# Learning binder design on nitrogen regulatory protein P-II

The target is nitrogen regulatory protein P-II from Methanobacteriales.

Target sequence: MKIHLQVFVETENLGKAVNALTDAGITGFYILEYRGISPQDWKGFTINEDPKSAIGLIKDYSTEAVLISSIVDEKKVDAIVELLREALKDERYTVLEVPIRRIIVNYAYQEKPEKKPKAWIIENEVPCFYCGEKAIQRIQIDRKTAKVWCTNCGAARYYLLKGEKPEG

Starting minibinder: GKKIKLEDINPDELEKLSADELIKILKVFAKYAGKEEWADKVISEYESGESEKKSIIVGIMQLLILLNYEGQDEEKLQKELNEALANQ

Predicted structure:
């Protein structure tokens, strides 16, 4: 079963949260920036100010925050949430685990298969940057991205490559 | 000594190099990525016979990918790479 994992963090903690999710093997996510007022910060008082003053007051009580959303396998959720908890232990955060009844993806626009640009798939046993264990590190490189994956800890990283790839 | 441009580094080109040349590249990239202790471990495993040349290549590609996104001074990195590959 798939879970819509929703992670709410203050904006300054986006890096910690994304790094933890990446270390947990999450390969894709959405980010939504927002301002929010948590239940702990809003005491339910009435705003009786003129509109300009009311806007200022609301902003004073709100916090700049980010929602990080990813769809994950239910079997991975506990491990992901544990890594988030460790990375954010001194920070404010909220995690929602929302079961997805069904996913329907429409591939109405289909990239025509072009001849593949030169791509490399290479792997071998190398000490992992994260877990430290000697294990197979898998690297896939194409025109736009590089993917690095550890077979021991499951950590995966995605990098957007700069503009053009050099000809070899 | 060989010269190799940063933009030309890929697994196919690295396969053409000797292990000694690959170790030199690994050390330069590790210095810029702050991964010297990690690189020493990779080298030690190769020199002890516990790993093969391909492990050094995979290590170089991992470092290159990290450096590519961190905004390194590419001219300085290229210069140090060229100096390291020039023979003693």
């Amino acid at each position: 079963m798939k879970i819509h994992l929703q992670v709410f963090v203050e904006t300054e903690n986006l890096g910690k949260a994304v790094n933890a999710l990446t270390d947990a093997g999450i390969t894709g996510f959405y980010i939504l920036e927002y301002r929010g007022i948590s239940p702990q910060d809003w005491k339910g008082f009435t705003i009786n100010e003129d509109p300009k003053s009311a806007i200022g007051l609301i902003k004073d009580y709100s916090t700049e925050a980010v929602l990080i959303s990813s769809i994950v396998d239910e079997k991975k959720v506990d491990a992901i949430v544990e890594l988030l908890r460790e990375a954010l232990k001194d920070e404010r955060y909220t995690v929602l685990e929302v079961p997805i009844r069904r996913i329907i993806v429409n591939y109405a626009y289909q990239e025509k298969p072009e001849k593949k640009p030169k791509a490399w798939i290479i792997e071998n046993e190398v000490p992992c940057f994260y877990c430290g264990e000697k294990a197979i590190q898998r690297i896939q490189i194409d025109r736009k991205t590089a993917k690095v994956w550890c077979t021991n800890c499951g950590a995966a990283r995605y990098y957007l490559l700069k503009g053009e790839k050099p000809e070899g | 000594g060989k010269k190799i441009k940063l933009e030309d580094i890929n697994p196919d080109e690295l396969e053409k190099l000797s292990a000694d040349e690959l170790i030199k590249i690994l050390k330069v990239f590790a210095k810029y990525a702050g991964k010297e202790e990690w690189a020493d471990k990779v080298i030690s495993e190769y020199e002890s016979g516990e790993s093969e040349k391909k492990s050094i290549i995979v290590g170089i590609m991992q470092l290159l990918i990290l450096l590519n996104y961190e905004g390194q001074d590419e001219e300085k990195l290229q210069k140090e790479l060229n100096e390291a590959l020039a023979n003693q």

Every structure here, and every verdict on whether binding rises, falls or holds, is computed rather than measured.

## 1. V58I and Q62Y

Would V58I with Q62Y make the complex more or less stable? In binder helix 4, V58 rests on target I122, E123, N124, V126 and I139, and Q62 on target F129, Q137, I139 and V148.

Less stable, by prediction. The mutant cannot be placed reliably on the target, so contacts offer no explanation. The starting design remains the parent sequence.

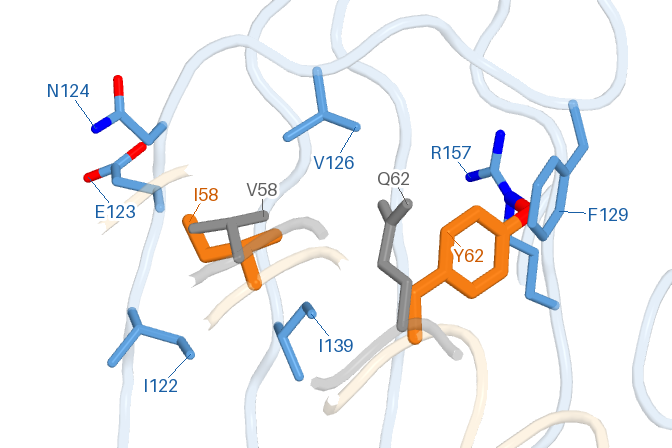
V58I and Q62Y near target I122, V126, F129 and I139, with old side chains gray, new ones orange and target residues blue. In every panel, a dashed line is a polar contact in that particular model; a bond that most other predictions lack is treated as absent in the text.

## 2. Q62M

Does Q62M alone, replacing the glutamine against target F129, Q137, I139 and V148, compromise recognition?

No, predicted recognition improves, and Q62M joins the parent sequence. Methionine trades target V148 for V126, and binder K35 now meets target F129. A flexible, nonpolar chain probably suits this largely hydrophobic patch better than an amide.

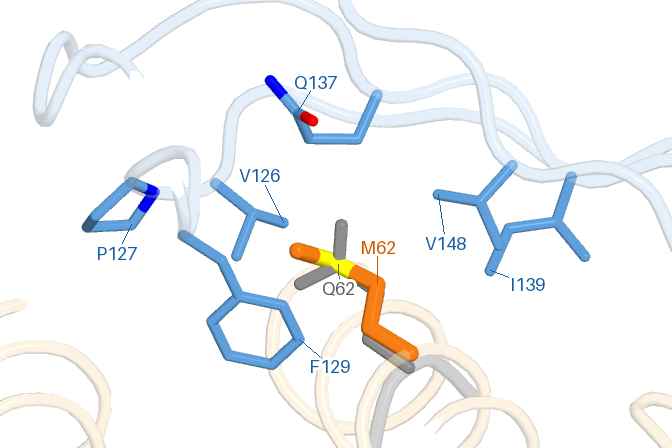
Q62M among target V126, F129, Q137 and I139.

## 3. M62E

Does M62E, which swaps that methionine on target V126, F129, Q137 and I139 for glutamate, gain or lose affinity?

It loses predicted affinity, so M62 stays. Glutamate forms a salt bridge with target R157 but exchanges V126 for V148. The ion pair probably cannot repay the cost of placing a charge among hydrophobic residues.

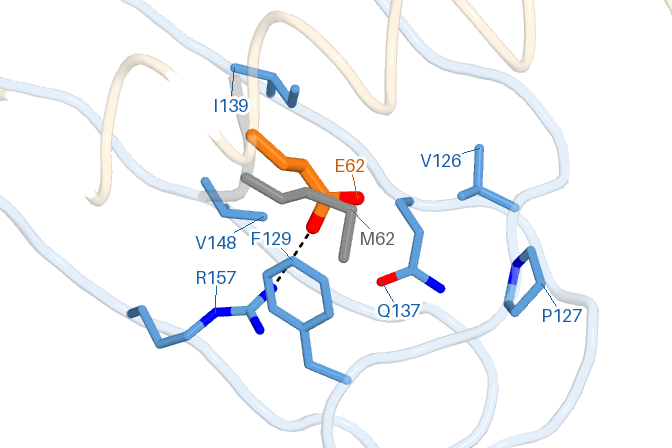
M62E with target F129, I139, V148 and R157.

## 4. D12N

Should you prioritize D12N? In the parent sequence, D12 of helix 1 hydrogen-bonds to target W120.

There is no particular reason to: predicted binding is about the same, and D12 stays. Asparagine lies against target W120 without the hydrogen bond, suggesting that neither that bond nor the charge is essential.

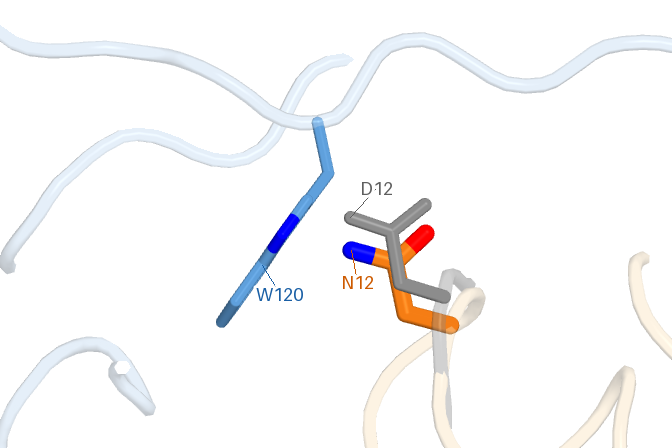
D12N beside target W120.

## 5. L64Y and Y69S

Which direction does binding move with L64Y and Y69S? In binder helix 4, L64 has no lasting target contact, while Y69 leans on target Y159.

Upward, in the prediction, and both mutations are kept. Binder Y64 and M61 now reach target I141, S69 still touches target Y159, and binder N68 hydrogen-bonds to the backbone of target K162. Better coverage of I141 may help, though neither mutation can be credited alone.

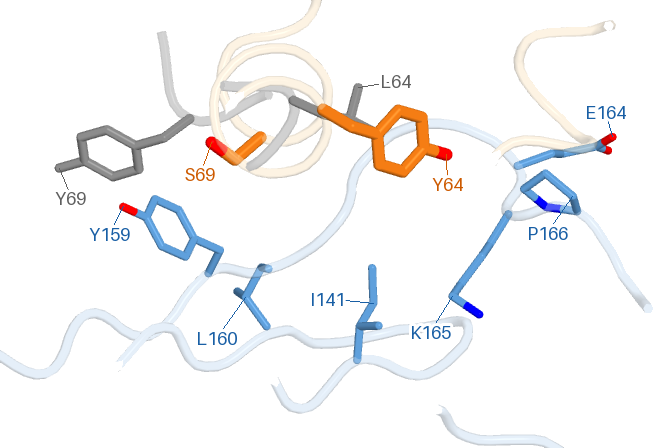
L64Y and Y69S with target I141 and Y159.

## 6. D12W

Would D12W make the complex more or less stable? Binder D12 now makes a salt bridge with target K118 as well as its hydrogen bond to W120.

Much less stable, as modelled, and D12 stays. Tryptophan touches target W120 but makes neither polar interaction, and binder M61 and Y64 leave target I141. Since asparagine is tolerated, bulk is a likelier cause than lost charge.

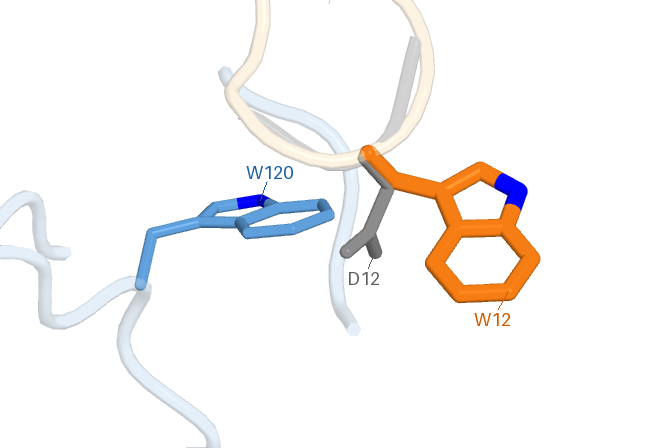
D12W beside target W120, with the old binder laid onto the new pose.

## 7. W38S and E50D

Do W38S and E50D compromise recognition? W38, in binder helix 3, covers target V126, P127 and F129 and hydrogen-bonds to the P127 backbone. Binder loop residue E50 bonds through its backbone to target K134.

Yes, predicted recognition suffers badly, and neither is kept. S38 retains only target F129, and binder M62 loses target V126. D50 preserves the backbone bond, so the missing tryptophan ring is the likelier cause, although it is not tested separately.

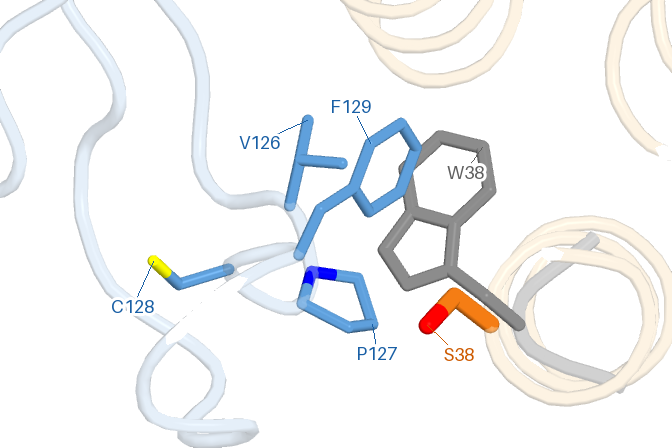
W38S against target V126, P127 and F129.

## 8. V58F and L63W

Does a mutant with V58F and L63W gain or lose affinity? In binder helix 4, V58 touches target I122, E123, N124 and V126, and L63 touches target F129.

It loses a great deal of predicted affinity and is dropped. F58 reaches further, to target Q137, R138 and I139, but W63 only grazes target F129. Binder W38 also loses F129, and binder E50 and E52 lose hydrogen bonds to the target. The larger rings may together wedge the interface apart.

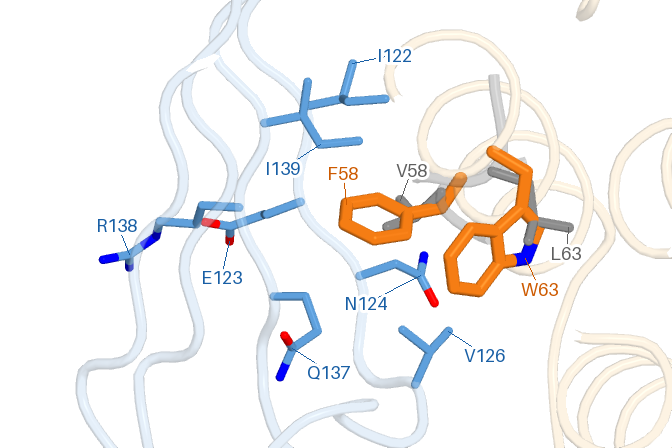
V58F and L63W with target I122, N124, V126 and I139.

## 9. I65M

Should you prioritize I65M? I65, in binder helix 4, nestles against target I141, A146, V148 and Y159.

No, predicted binding falls sharply, so I65 stays. Methionine touches the same residues, but binder M61 and Y64 lose target I141, and binder N68 loses target L161. Isoleucine's branched shape may seat the helix in a way methionine cannot.

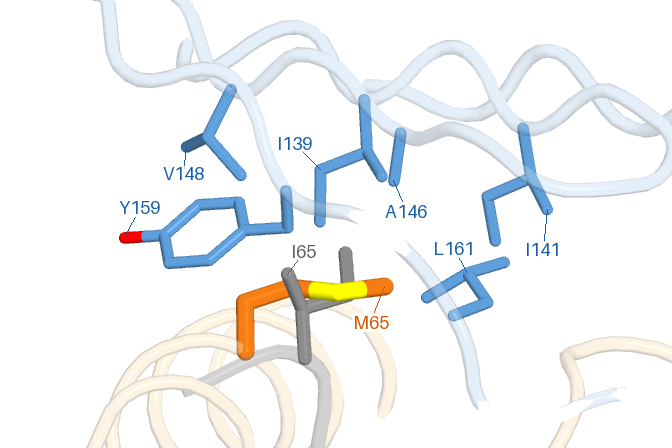
I65M among target I141, A146, V148 and Y159.

## 10. S69Q and E74L

Which way does binding move with S69Q and E74L? Binder S69 sits on target Y159, and E74, in helix 5, just brushes target G163.

Downward, by prediction, and neither is kept. Q69 still meets target Y159, while L74 finds no consistent partner. These contacts do not explain the decline.

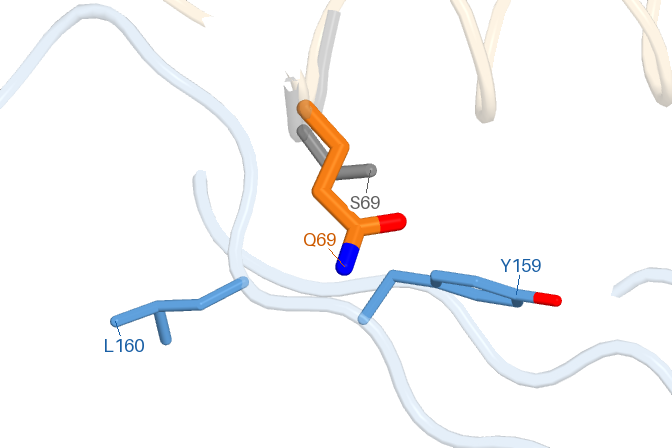
S69Q beside target Y159 and L160.

## 11. M62D and S69D

Would M62D with S69D make the complex more or less stable? Binder M62 lies on target V126, F129, Q137 and I139, and S69 on target Y159.

The predicted complex is far less stable, so the parent sequence stands. D62 keeps only target F129 and adds a salt bridge to R157, while D69 stays on target Y159. As with M62E, charge in the hydrophobic patch is probably costly, though S69D may contribute.

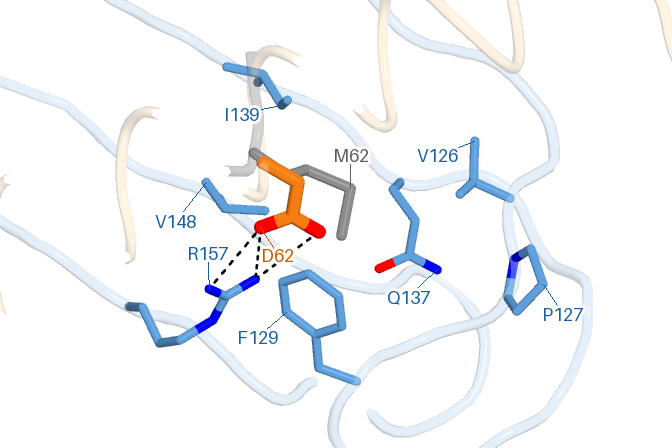
M62D with target V126, F129, I139 and R157.

## 12. I9R

Does I9R compromise recognition? I9 lies in a binder loop and makes no persistent contact with the target.

No, predicted recognition is essentially unaffected, and I9 stays. Arginine reaches target I141, D142 and L161 and hydrogen-bonds to the K162 backbone, while binder D12 loses its bond to target W120. The cost of immobilizing a long side chain may offset the new contacts.

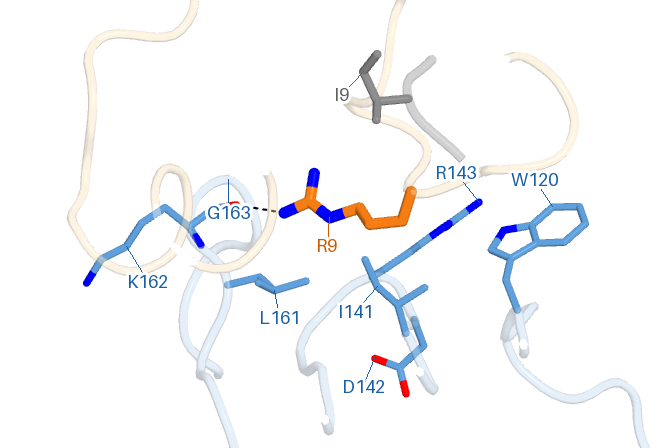
I9R near target I141, D142, L161 and K162, with the old binder laid onto the new pose.

## 13. E74I

Does E74I, replacing the binder glutamate that skims target G163, gain or lose affinity?

It loses predicted affinity, so E74 stays. Isoleucine touches target E164, which does not account for the loss. Together with the mutant carrying E74L, this hints that hydrophobic residues are a poor fit at this peripheral position.

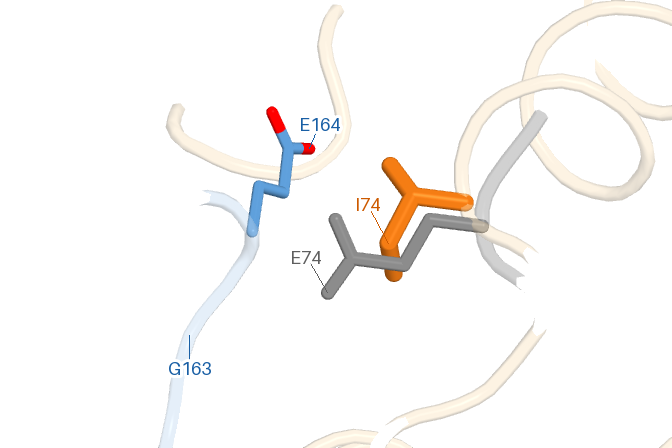
E74I beside target G163 and E164.

## 14. M62V

Should you prioritize M62V, which shortens the binder side chain spanning target V126, F129, Q137 and I139?

No, predicted binding drops steeply, and M62 stays. Valine reaches only target F129 and I139. Being nonpolar is apparently not enough, and the position seems to need methionine's length too.

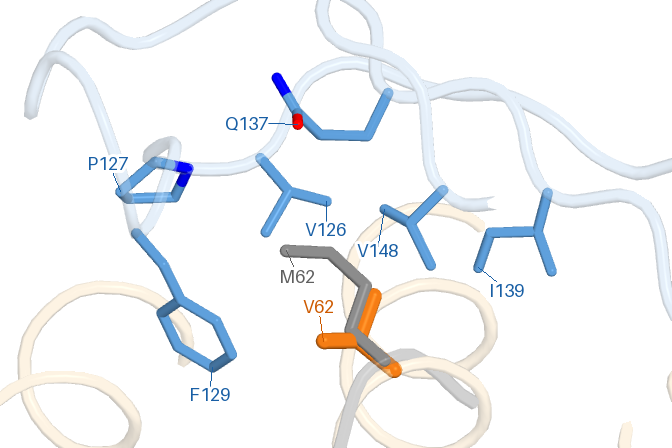
M62V among target V126, F129, Q137 and I139.

## 15. V58L

Which direction does binding move with V58L, at the binder valine facing target I122, E123, N124 and V126?

Downward, as computed, so V58 stays. Leucine adds target Q137 and I139, but binder E52 loses its hydrogen bond to target N124, and binder K54 leaves target I122. As in the mutant carrying V58F, extra bulk seems to displace neighboring contacts.

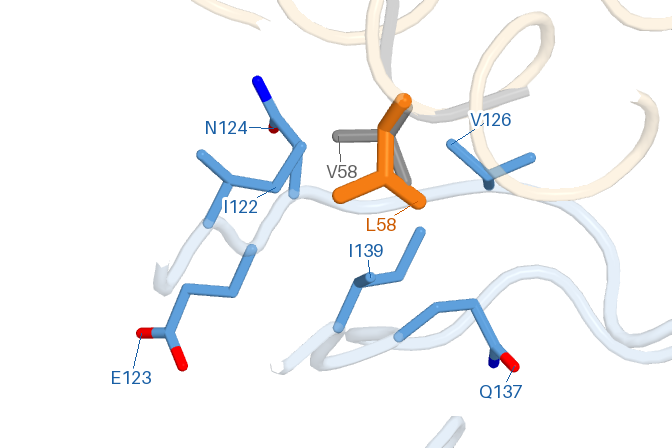
V58L with target I122, N124, Q137 and I139.

## 16. N68R

Would N68R make the complex more or less stable? N68, in binder helix 4, touches target L161 and hydrogen-bonds to the K162 backbone.

More stable, by prediction, and N68R enters the parent sequence. Arginine keeps those contacts and adds a hydrogen bond to the target R143 backbone and a salt bridge with E164. Its own backbone also bonds to that of target K162. Its reach and positive charge probably suit these polar loops.

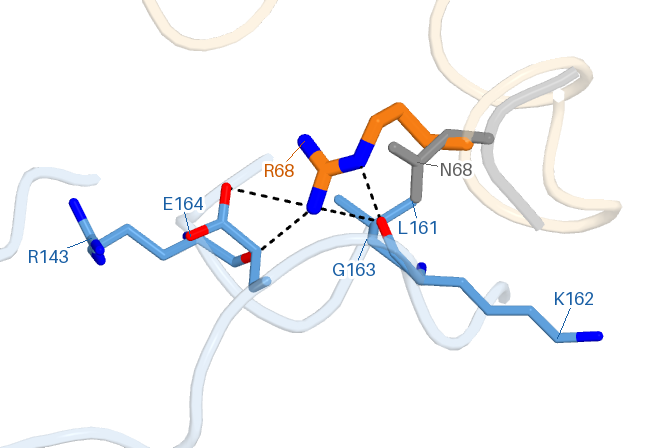
N68R with target R143, L161, K162 and E164.

## 17. R68G

Does R68G, removing the binder side chain that engages target R143, L161, K162 and E164, compromise recognition?

Yes, predicted recognition is severely compromised, and R68 stays. Glycine makes only glancing contact with target L160 and K162. Binder M61 and Y64 also lose target I141, and binder L66 loses target Y159. Losing the polar anchor is the likely cause, and glycine may loosen the helix too.

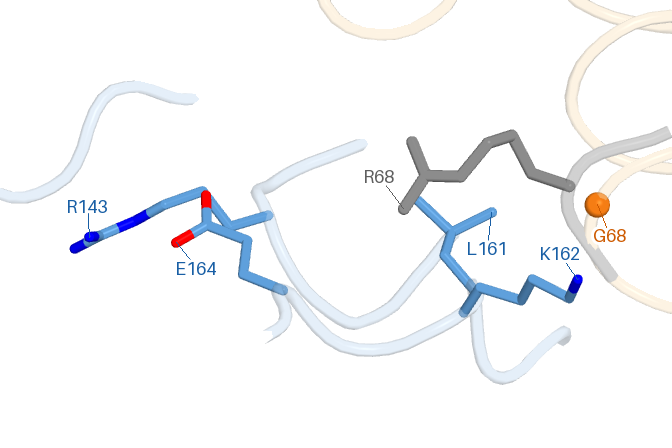
R68G near target R143, L161, K162 and E164.

## What this target wants from a binder

The best design overall carries Q62M, L64Y, N68R and Y69S, and is predicted to bind far better than the starting design, with a confidently modelled interface.

Final sequence: GKKIKLEDINPDELEKLSADELIKILKVFAKYAGKEEWADKVISEYESGESEKKSIIVGIMMLYILLRSEGQDEEKLQKELNEALANQ

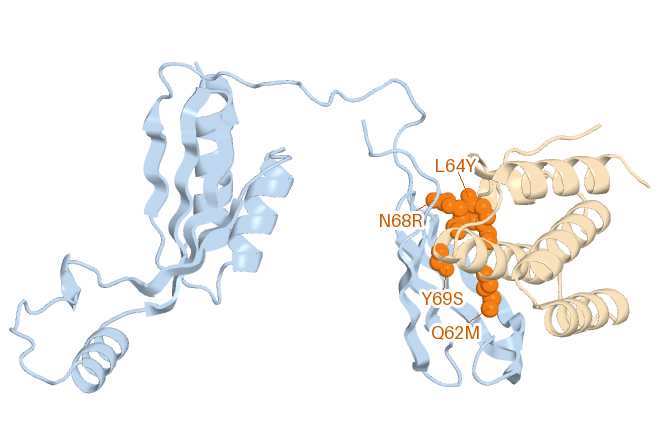
The whole final complex, with the target pale blue, the binder pale orange and side chains that differ from the start as orange spheres.

The predictions favor a closely fitted, mostly nonpolar face on binder helix 4, laid against the target's strands. That means compact valine at 58, long and uncharged methionine at 62, and branched isoleucine at 65. They also favor tyrosine at 64 with serine at 69, supported only as a pair, and arginine at 68 to reach the target's loop backbones and E164. Elsewhere on the binder, they support keeping a small polar residue at 12, glutamate at 74 and probably the large aromatic W38.

They disfavor acidic or short side chains at binder position 62, extra bulk at 12 or 58, methionine at 65 and glycine at 68. An added contact or salt bridge does not by itself improve predicted binding, so check what the neighboring residues lose in exchange.